# A helical minibinder for a bacterial winged helix protein

An arginine stands out from the binding site of this bacterial winged helix DNA-binding protein, a long, positively charged side chain beside a stretch of leucines and isoleucines. Our starting point was a helical minibinder of 91 residues that lay across that surface.

The target sequence: MAKYDFDKIIHERARLLILIYLASSNQQKVSFTDLKENLDMTSGNLSVQLTNLEQAGYIRSQKSFQSKKPVTNVSLTPEGVAALKKYMLEMEALINTFKNLEP

The starting binder: SEKEKLKEAIKEAKEIYAEGKKVLKELQEGVEGAVEKAKKVIAKMQNMLKELLVLVYKEAYGEELADDELEGADVLDKLIAAVEKLKKKQQ

Predicted starting complex, target first:
């Protein structure tokens, strides 16, 4: 039997969406404001989820100034990319296991 | 029958997963509305995994899973354990 070790940090709906969005971006980083608007999340919820992802080592937050205003930019770390890929492969393997349960 | 319900749930899970792969491609291509589709497919898959847990658990252990065991971060761990149990029963 294939060994599964699904990442509970990644499995949460909001965090999974954030990681997928960041991984799909052509830019190396996405601002907090862009994430909030594009994912339609509250500032409080987004902040909590980004904190959890950063504590796990999956994202990096960087403060800068853009047009004289503070901007927080978010990017995936190499660890975050690897963990998301692992999660996706495990989900595919699980779904394929159900295919084998259909005689 | 319960076996028929399990077959239908497995079919639906495969369809939802295939939908998810299409949405990932749309996100990568910048298609408008892809984020809303992603939210919906994530929710659908997580709800389907809970349904699969209920059905597989009953088949594997011959008893109902308690309702409060469907809430929590370990639904996937429980599902994997129930699948393992069912496969051993069939040997």
């Amino acid at each position: 039997m294939a060994k599964y070790d699904f990442d509970k940090i990644i499995h949460e709906r909001a965090r999974l969406l954030i990681l997928i969005y960041l991984a799909s971006s052509n830019q190396q980083k996405v601002s907090f404001t862009d994430l909030k608007e594009n994912l339609d999340m509250t500032s409080g919820n987004l902040s909590v989820q980004l904190t959890n992802l950063e504590q796990a080592g999956y994202i990096r937050s960087q403060k800068s100034f853009q047009s004289k205003k503070p901007v927080t930019n978010v990017s995936l770390t190499p660890e975050g990319v690897a963990a998301l890929k692992k999660y996706m492969l495990e989900m595919e393997a699980l779904i394929n296991t159900f295919k084998n349960l259909e005689p | 029958s319960e076996k028929e319900k399990l077959k239908e749930a497995i079919k639906e899970a495969k369809e939802i997963y295939a939908e998810g792969k299409k949405v990932l491609k749309e996100l990568q291509e910048g298609v408008e509305g892809a984020v809303e589709k992603a939210k919906k497919v994530i929710a659908k898959m997580q709800n389907m995994l809970k349904e699969l847990l209920v059905l597989v658990y009953k088949e594997a252990y011959g008893e109902e899973l308690a309702d409060d065991e469907l809430e929590g971060a370990d639904v996937l761990d429980k599902l994997i354990a129930a699948v393992e149990k069912l496969k051993k029963k069939q040997q």

All structures and all gains or losses in binding came from computation, with no measurement to confirm them. Each trial mutated the best design so far and was judged against it.

## Trial 1: L49S

We began in the binder's second helix, where L49 rested against the target's M91, and replaced it with serine. Predicted affinity fell sharply, and the variant could not be placed on the target with confidence. A small polar side chain probably could not fill the greasy space that leucine had occupied. Leucine stayed.

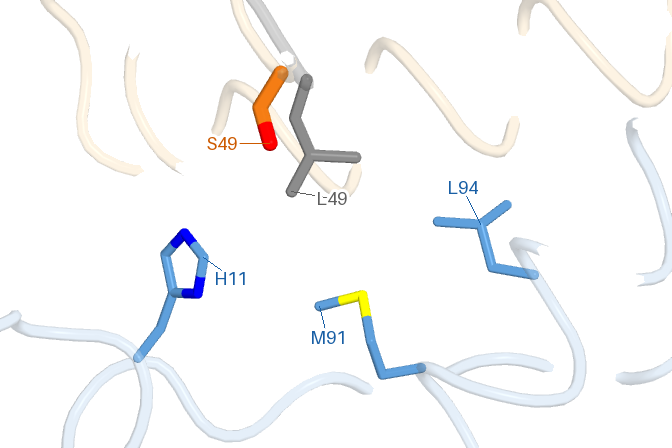
L49S near target H11, M91 and L94, overlaid on the earlier pose, with the old side chain gray, the new one orange and target residues blue. Throughout, dashed lines are the polar contacts of just the one model drawn; only those that persist from model to model count as bonds in the text.

## Trial 2: A38L

Further back along that helix, the binder's A38 only grazed target L17. Changing it to leucine was predicted to strengthen binding. The longer side chain reached both L17 and I20 of the target, likely filling hydrophobic space that a methyl group had left open. The binder's L27 also settled against target S24. This became the best design so far.

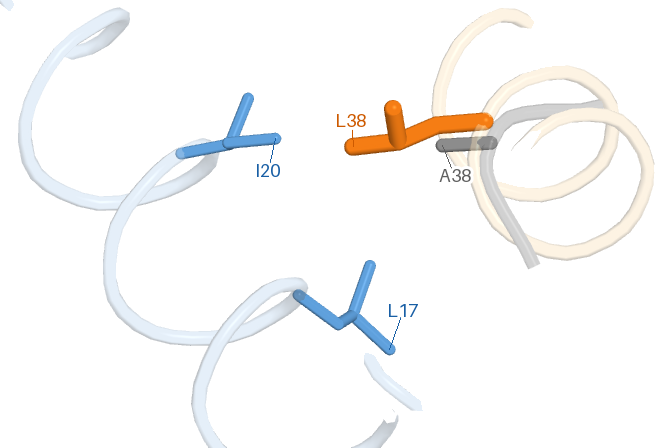
A38L beside target L17 and I20.

## Trial 3: Q46E

Now to the arginine, target R13. The binder's Q46, in helix 2, touched and hydrogen-bonded to both R13 and target H11, the latter through its backbone. With glutamate there, computed binding was essentially unchanged. E46 made a salt bridge to R13 but let go of H11, so gain and loss may have cancelled. The mutation was set aside.

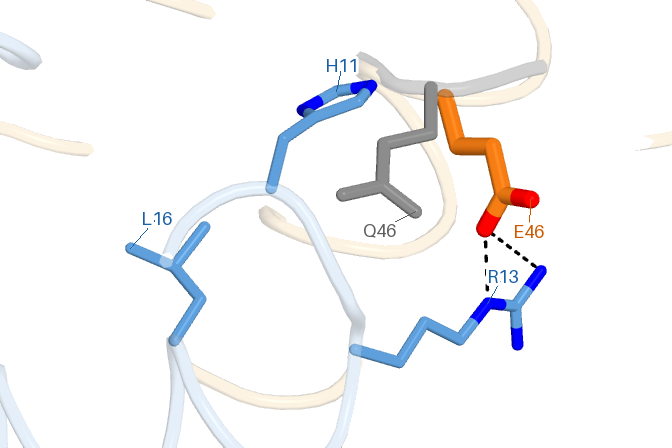
Q46E with target H11, R13 and L16.

## Trial 4: L76E

In helix 4, the binder's L76 nestled among target F6, H11 and M91. Glutamate in its place was expected to reduce affinity. It still touched F6 and hydrogen-bonded to H11, but the M91 contact disappeared. One hydrogen bond probably did not repay the cost of putting a charge in largely nonpolar surroundings, and leucine was kept.

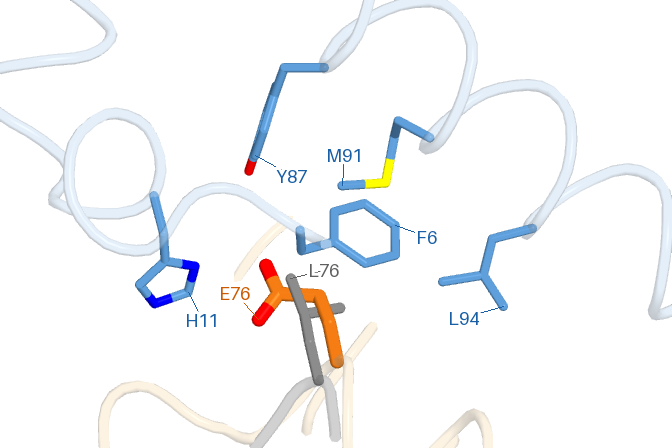
L76E among target F6, H11, Y87, M91 and L94.

## Trial 5: I10L+K21Q+K39A+L76Y

In the binder's first helix, I10 leaned on target F98 and K21 brushed target E92. Its K39, in helix 2, lay against target L17 and hydrogen-bonded to the backbone of target L39, while its L76 sat as before.

Changing all four sent computed binding down, and the set was dropped. The binder shifted: A39 now met target I20 and A23, without the hydrogen bond, and Y76 touched target L94 instead of M91. Losing the lysine's anchor or adding a bulky ring could have moved it, but neither was tested alone.

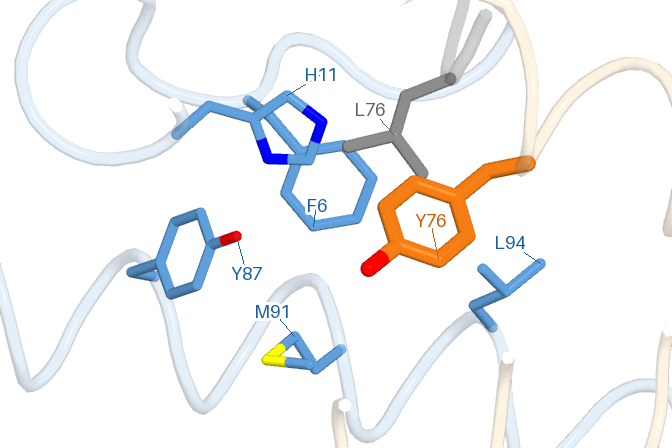
L76Y with target F6, H11, Y87, M91 and L94.

## Trial 6: K14R+A43G+M45F+L49V

The binder's K14, in helix 1, touched target I95 and K99. In helix 2, its A43 skimmed target R13, M45 met target I95, and L49 met target M91.

Together these mutations were predicted to weaken binding, and none was kept. F45 reached M91 as well as I95, but R14 lost I95, and V49 had no lasting contact with the target. Shortening position 49 is a plausible cause, given trial 1, although glycine can also destabilize a helix.

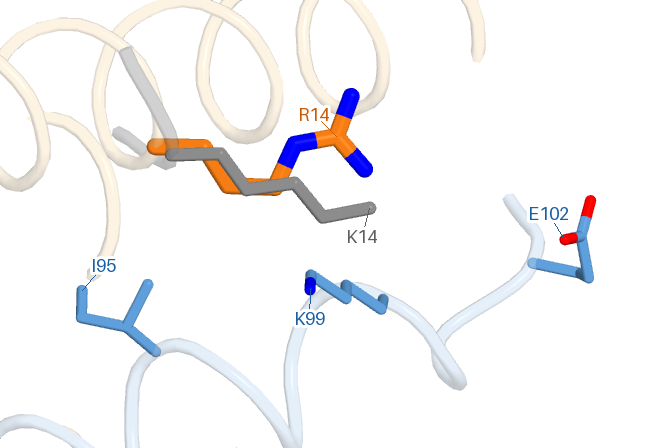
K14R near target I95, K99 and E102.

## Trial 7: A43Q

Next, the binder's A43, at the fringe of target R13, became glutamine. Predicted affinity held level. Q43 hydrogen-bonded to the arginine, while the binder's Q46 lost its own bond to it. The arginine seems simply to have swapped partners, and alanine remained.

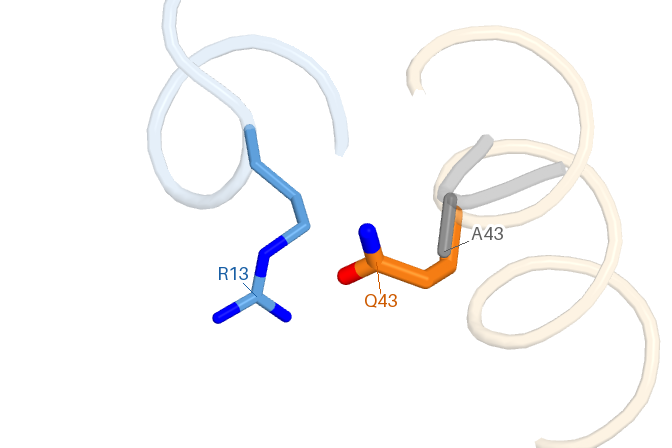
A43Q beside target R13.

## Trial 8: E84K

The binder's E84, in helix 4, made only glancing contact with M1 and A2 at the start of the target chain. Reversing its charge with lysine left computed binding about where it was. K84 lay against M1, but a chain end is often mobile and may offer little to grip. The mutation was not adopted.

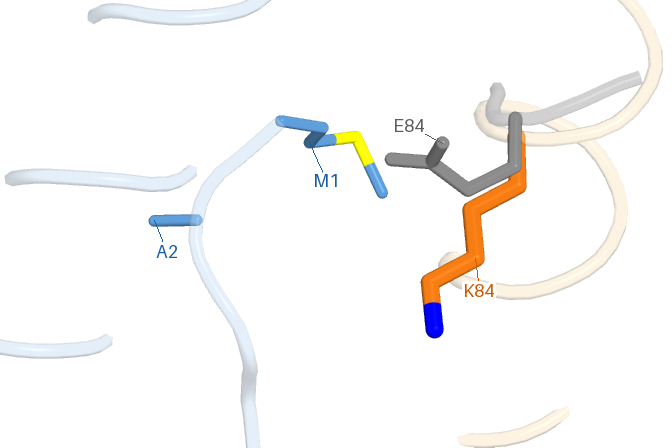
E84K near target M1 and A2.

## Trial 9: K39F

Here phenylalanine replaced the binder's K39, whose stalk lay on target L17 and which hydrogen-bonded to the target's L39 backbone. This was expected to reduce affinity greatly. The binder took a different pose, with F39 against target E12, R13 and L16. Like the alanine in trial 5, phenylalanine has no side-chain hydrogen-bond donor, and the binder moved both times. Lysine, which we kept, may help fix its position.

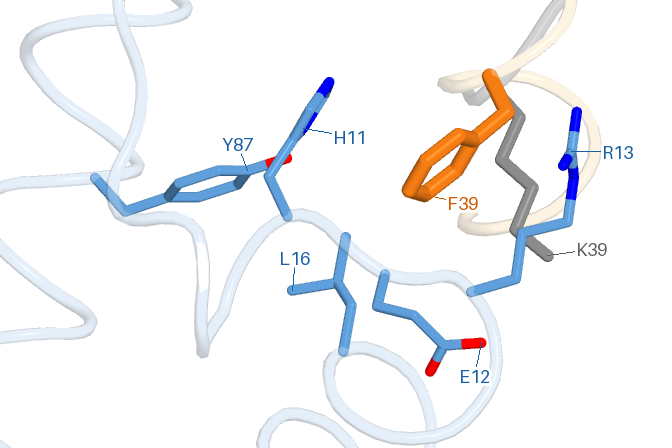
K39F with target H11, E12, R13, L16 and Y87, the old binder overlaid on the new pose.

## Trial 10: Y17L+I42L

The binder's Y17, in helix 1, covered target M91, E92 and I95, and its I42, in helix 2, fitted against target R13, L16 and L17. When both became leucine, predicted affinity fell, so the pair was discarded. The binder's new L17 no longer reached M91, while L42 kept the same neighbors. Either lost coverage or altered branching could be responsible; the contacts did not settle which.

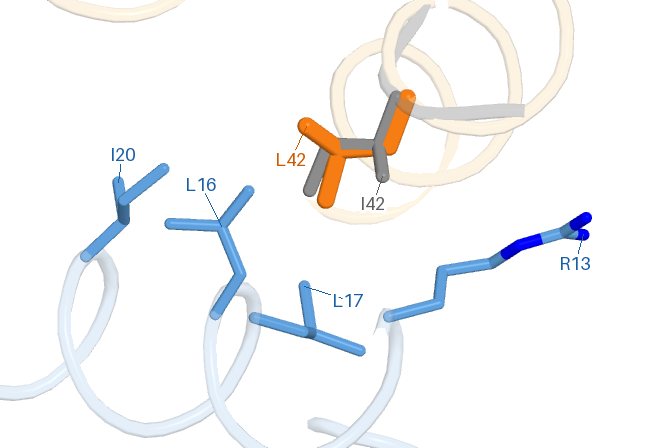
I42L against target R13, L16, L17 and I20.

## Trial 11: I10T+Y17L+L24M+V83L

In helix 1, the binder's I10 touched target F98, Y17 spanned target M91, E92 and I95, and L24 met target I20. Its V83, in helix 4, also touched F98.

This combination was expected to enhance affinity and became the best design so far. M24 extended to target M88, L83 added target L101, and T10 kept F98. The binder's L17 again gave up M91, while its A13 and V56 gained target I95 and F98, respectively. Broader hydrophobic packing may explain the gain, though no single mutation can claim it. Y17L evidently could belong to either a gain or a loss.

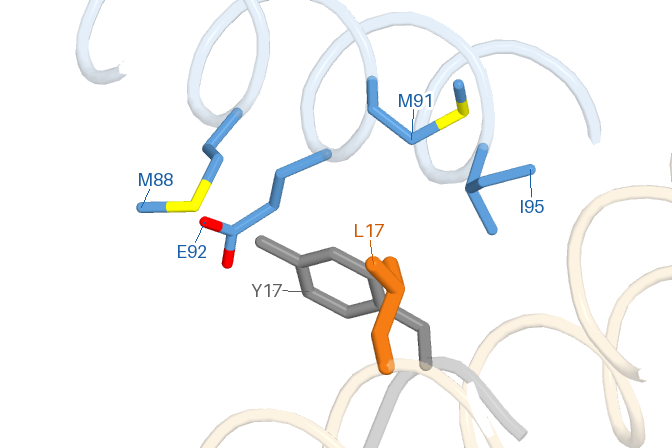
Y17L with target M88, M91, E92 and I95.

## Trial 12: L76A+E84Q

Back in helix 4, the binder's L76 now touched target F6 and H11, and its E84 hydrogen-bonded to the backbone of target M1. With alanine and glutamine substituted, computed binding went down. A76 lost H11, and Q84 touched M1 without the hydrogen bond. Since position 84 had tolerated lysine, the shrunken side chain at 76 is the likelier cause. Neither mutation went forward.

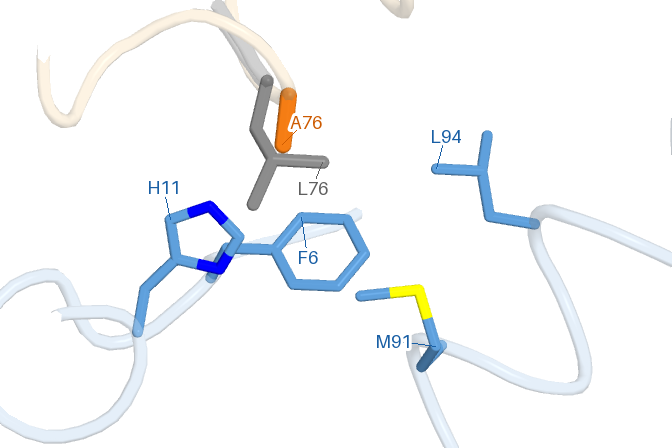
L76A with target F6, H11, M91 and L94.

## Trial 13: K3R

Near the start of helix 1, the binder's K3 just reached P103, the target's last residue. Arginine made no appreciable difference to predicted affinity. It hydrogen-bonded to the backbone of target L101, but at this edge such a bond probably competes with water. Lysine was retained.

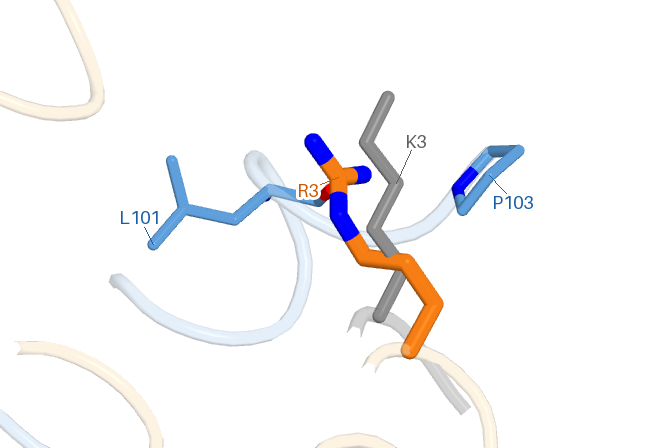
K3R near target L101 and P103.

## Trial 14: K14Q+Q46E

The binder's K14 now sat close to target K99, positive beside positive, while its Q46 still hydrogen-bonded to target R13 and the target's H11 backbone. Predicted affinity rose with this pair, making it the best design so far.

Q14 lay against K99 and hydrogen-bonded to target N96, and E46 formed the salt bridge with R13. Because Q46E alone had been neutral, relief of repulsion at 14 is an attractive explanation. That test used an earlier design, however, and K14Q was never tried alone.

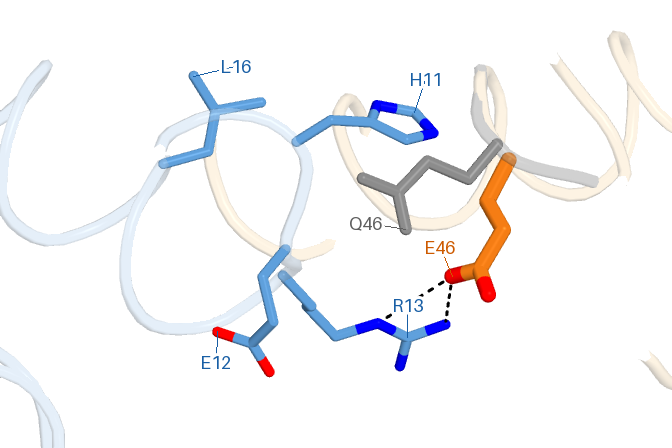
Q46E with target H11, E12, R13 and L16.

## Trial 15: L27Q

Late in helix 1, the binder's L27 rested on target S24. Glutamine there was predicted to weaken binding and was not kept. It preserved that contact and even added target Y21, so the contacts alone did not explain the loss. Perhaps the amide paid for leaving water without finding a hydrogen-bond partner.

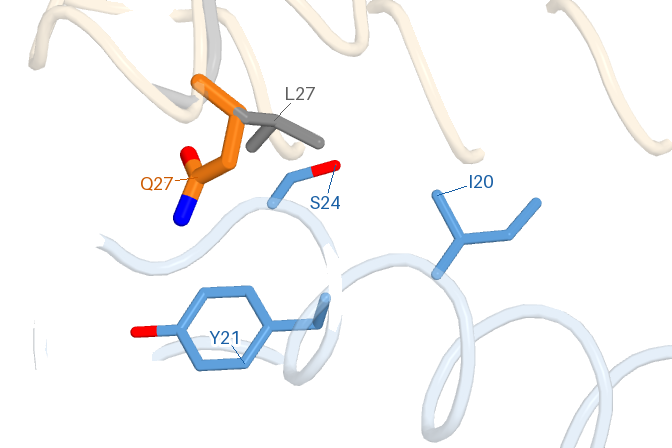
L27Q near target I20, Y21 and S24.

## Trial 16: L17R+L27M+E46A+L79E

These mutations spanned three binder helices. The binder's L17 touched target E92 and I95, L27 touched target S24, E46 paired with target R13, and L79, in helix 4, lay on target F98.

Computed binding dropped steeply, no reliable pose emerged, and the set was rejected. Two hydrophobic side chains had become charged and the salt bridge partner was gone. Any of these could have hurt, but their shares cannot be separated.

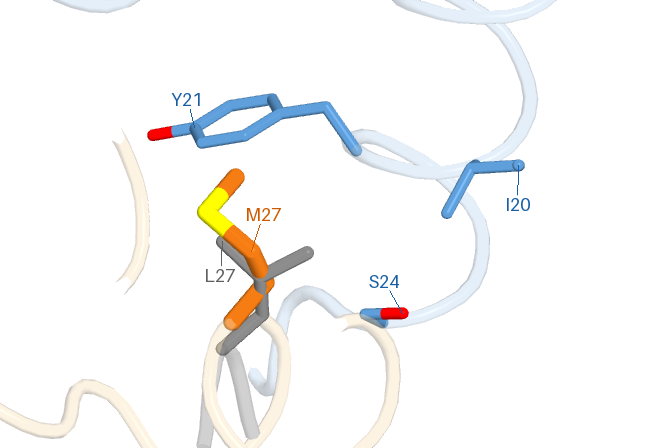
L27M near target I20, Y21 and S24, overlaid on the earlier pose.

## Trial 17: L27G

Glycine next removed the side chain with which the binder's L27 touched target S24. Predicted affinity fell a long way. G27 made a backbone hydrogen bond with target N26, but the binder's L17 lost target I95 and its V35 lost target L39. Glycine may have loosened the helix and disturbed packing well beyond its own position. Leucine stayed.

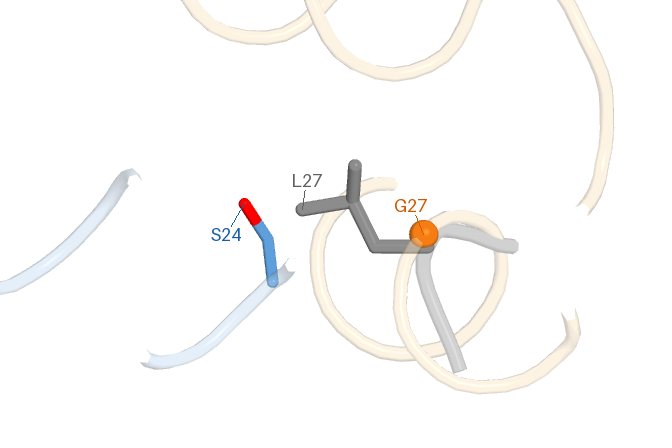
L27G by target S24, the old binder overlaid on the new pose.

## Trial 18: D68E

The binder's D68, in helix 3, had no persistent contact with the target. Lengthening it to glutamate left computed binding much the same. E68 kept the charge and likewise stayed clear of the interface, which probably explains the indifference. It was not carried forward.

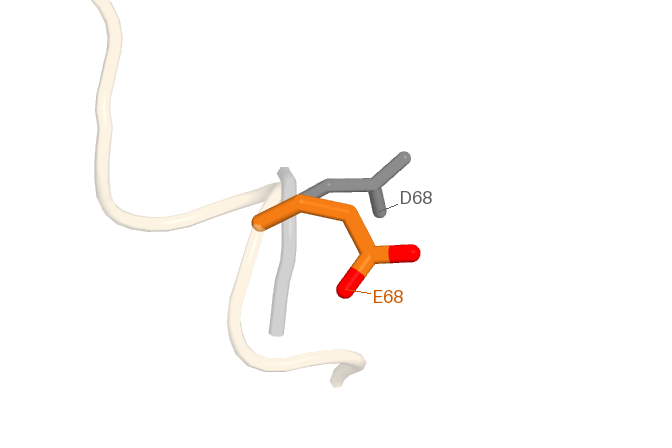
D68E, with no target residue close enough to draw.

## Trial 19: M45K

The binder's M45, in helix 2, had lost its hold on target I95 in trial 11. With lysine in its place, predicted affinity hardly moved. K45 hydrogen-bonded to target H11 and Y87, but the cost of partly burying a charge may have offset those bonds. Methionine remained.

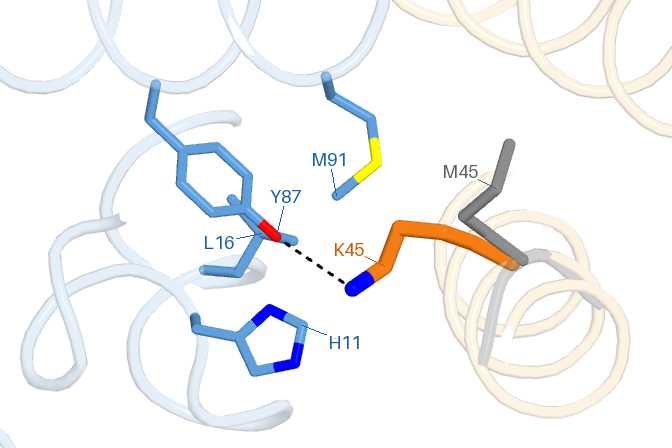
M45K with target H11, L16, Y87 and M91.

## The final design

The best design overall came from trial 14 and carried I10T+K14Q+Y17L+L24M+A38L+Q46E+V83L. Its modelled interface was confident, and it was predicted to bind far more strongly than the starting binder.

Its sequence: SEKEKLKEATKEAQEILAEGKKVMKELQEGVEGAVEKLKKVIAKMENMLKELLVLVYKEAYGEELADDELEGADVLDKLIAALEKLKKKQQ

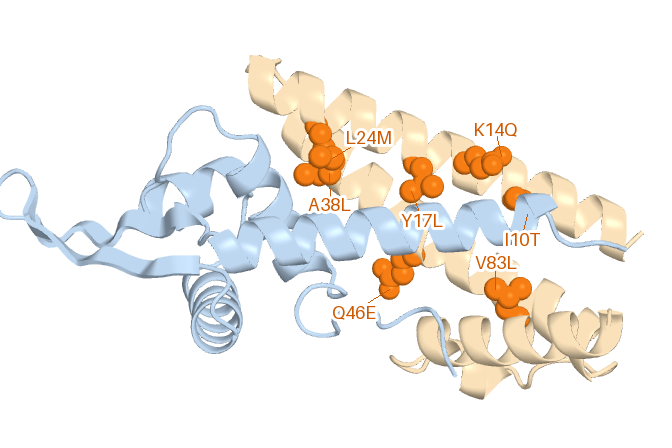
The final complex, with the target pale blue, the binder pale orange and side chains that differ from the start as orange spheres.

## What this target wants

The predictions favored broad hydrophobic coverage. Leucine at binder position 38, against target L17 and I20, was the one gain traced to a single mutation, and the binder's I42 packed alongside it. Leucine was also preferred at binder 49 against target M91, at 76 against target F6 and H11, and at 27 against target S24. The binder's L52, V56, L79 and L83 surrounded target F98, its L17 covered target I95, and its M24 reached target M88, though none of these was tested singly.

Among polar contacts, the predictions favored lysine at binder 39 for the target's L39 backbone, and glutamine at 14, near target N96 and K99, together with glutamate at 46 facing target R13. Added hydrogen bonds from binder positions 3, 43 and 45 brought no computed benefit.

They argued against shrinking the leucines at binder 27, 49 and 76 or making them polar, against an aromatic ring at 39, and, more tentatively, against charges at 17 and 79 or a positive charge beside target K99.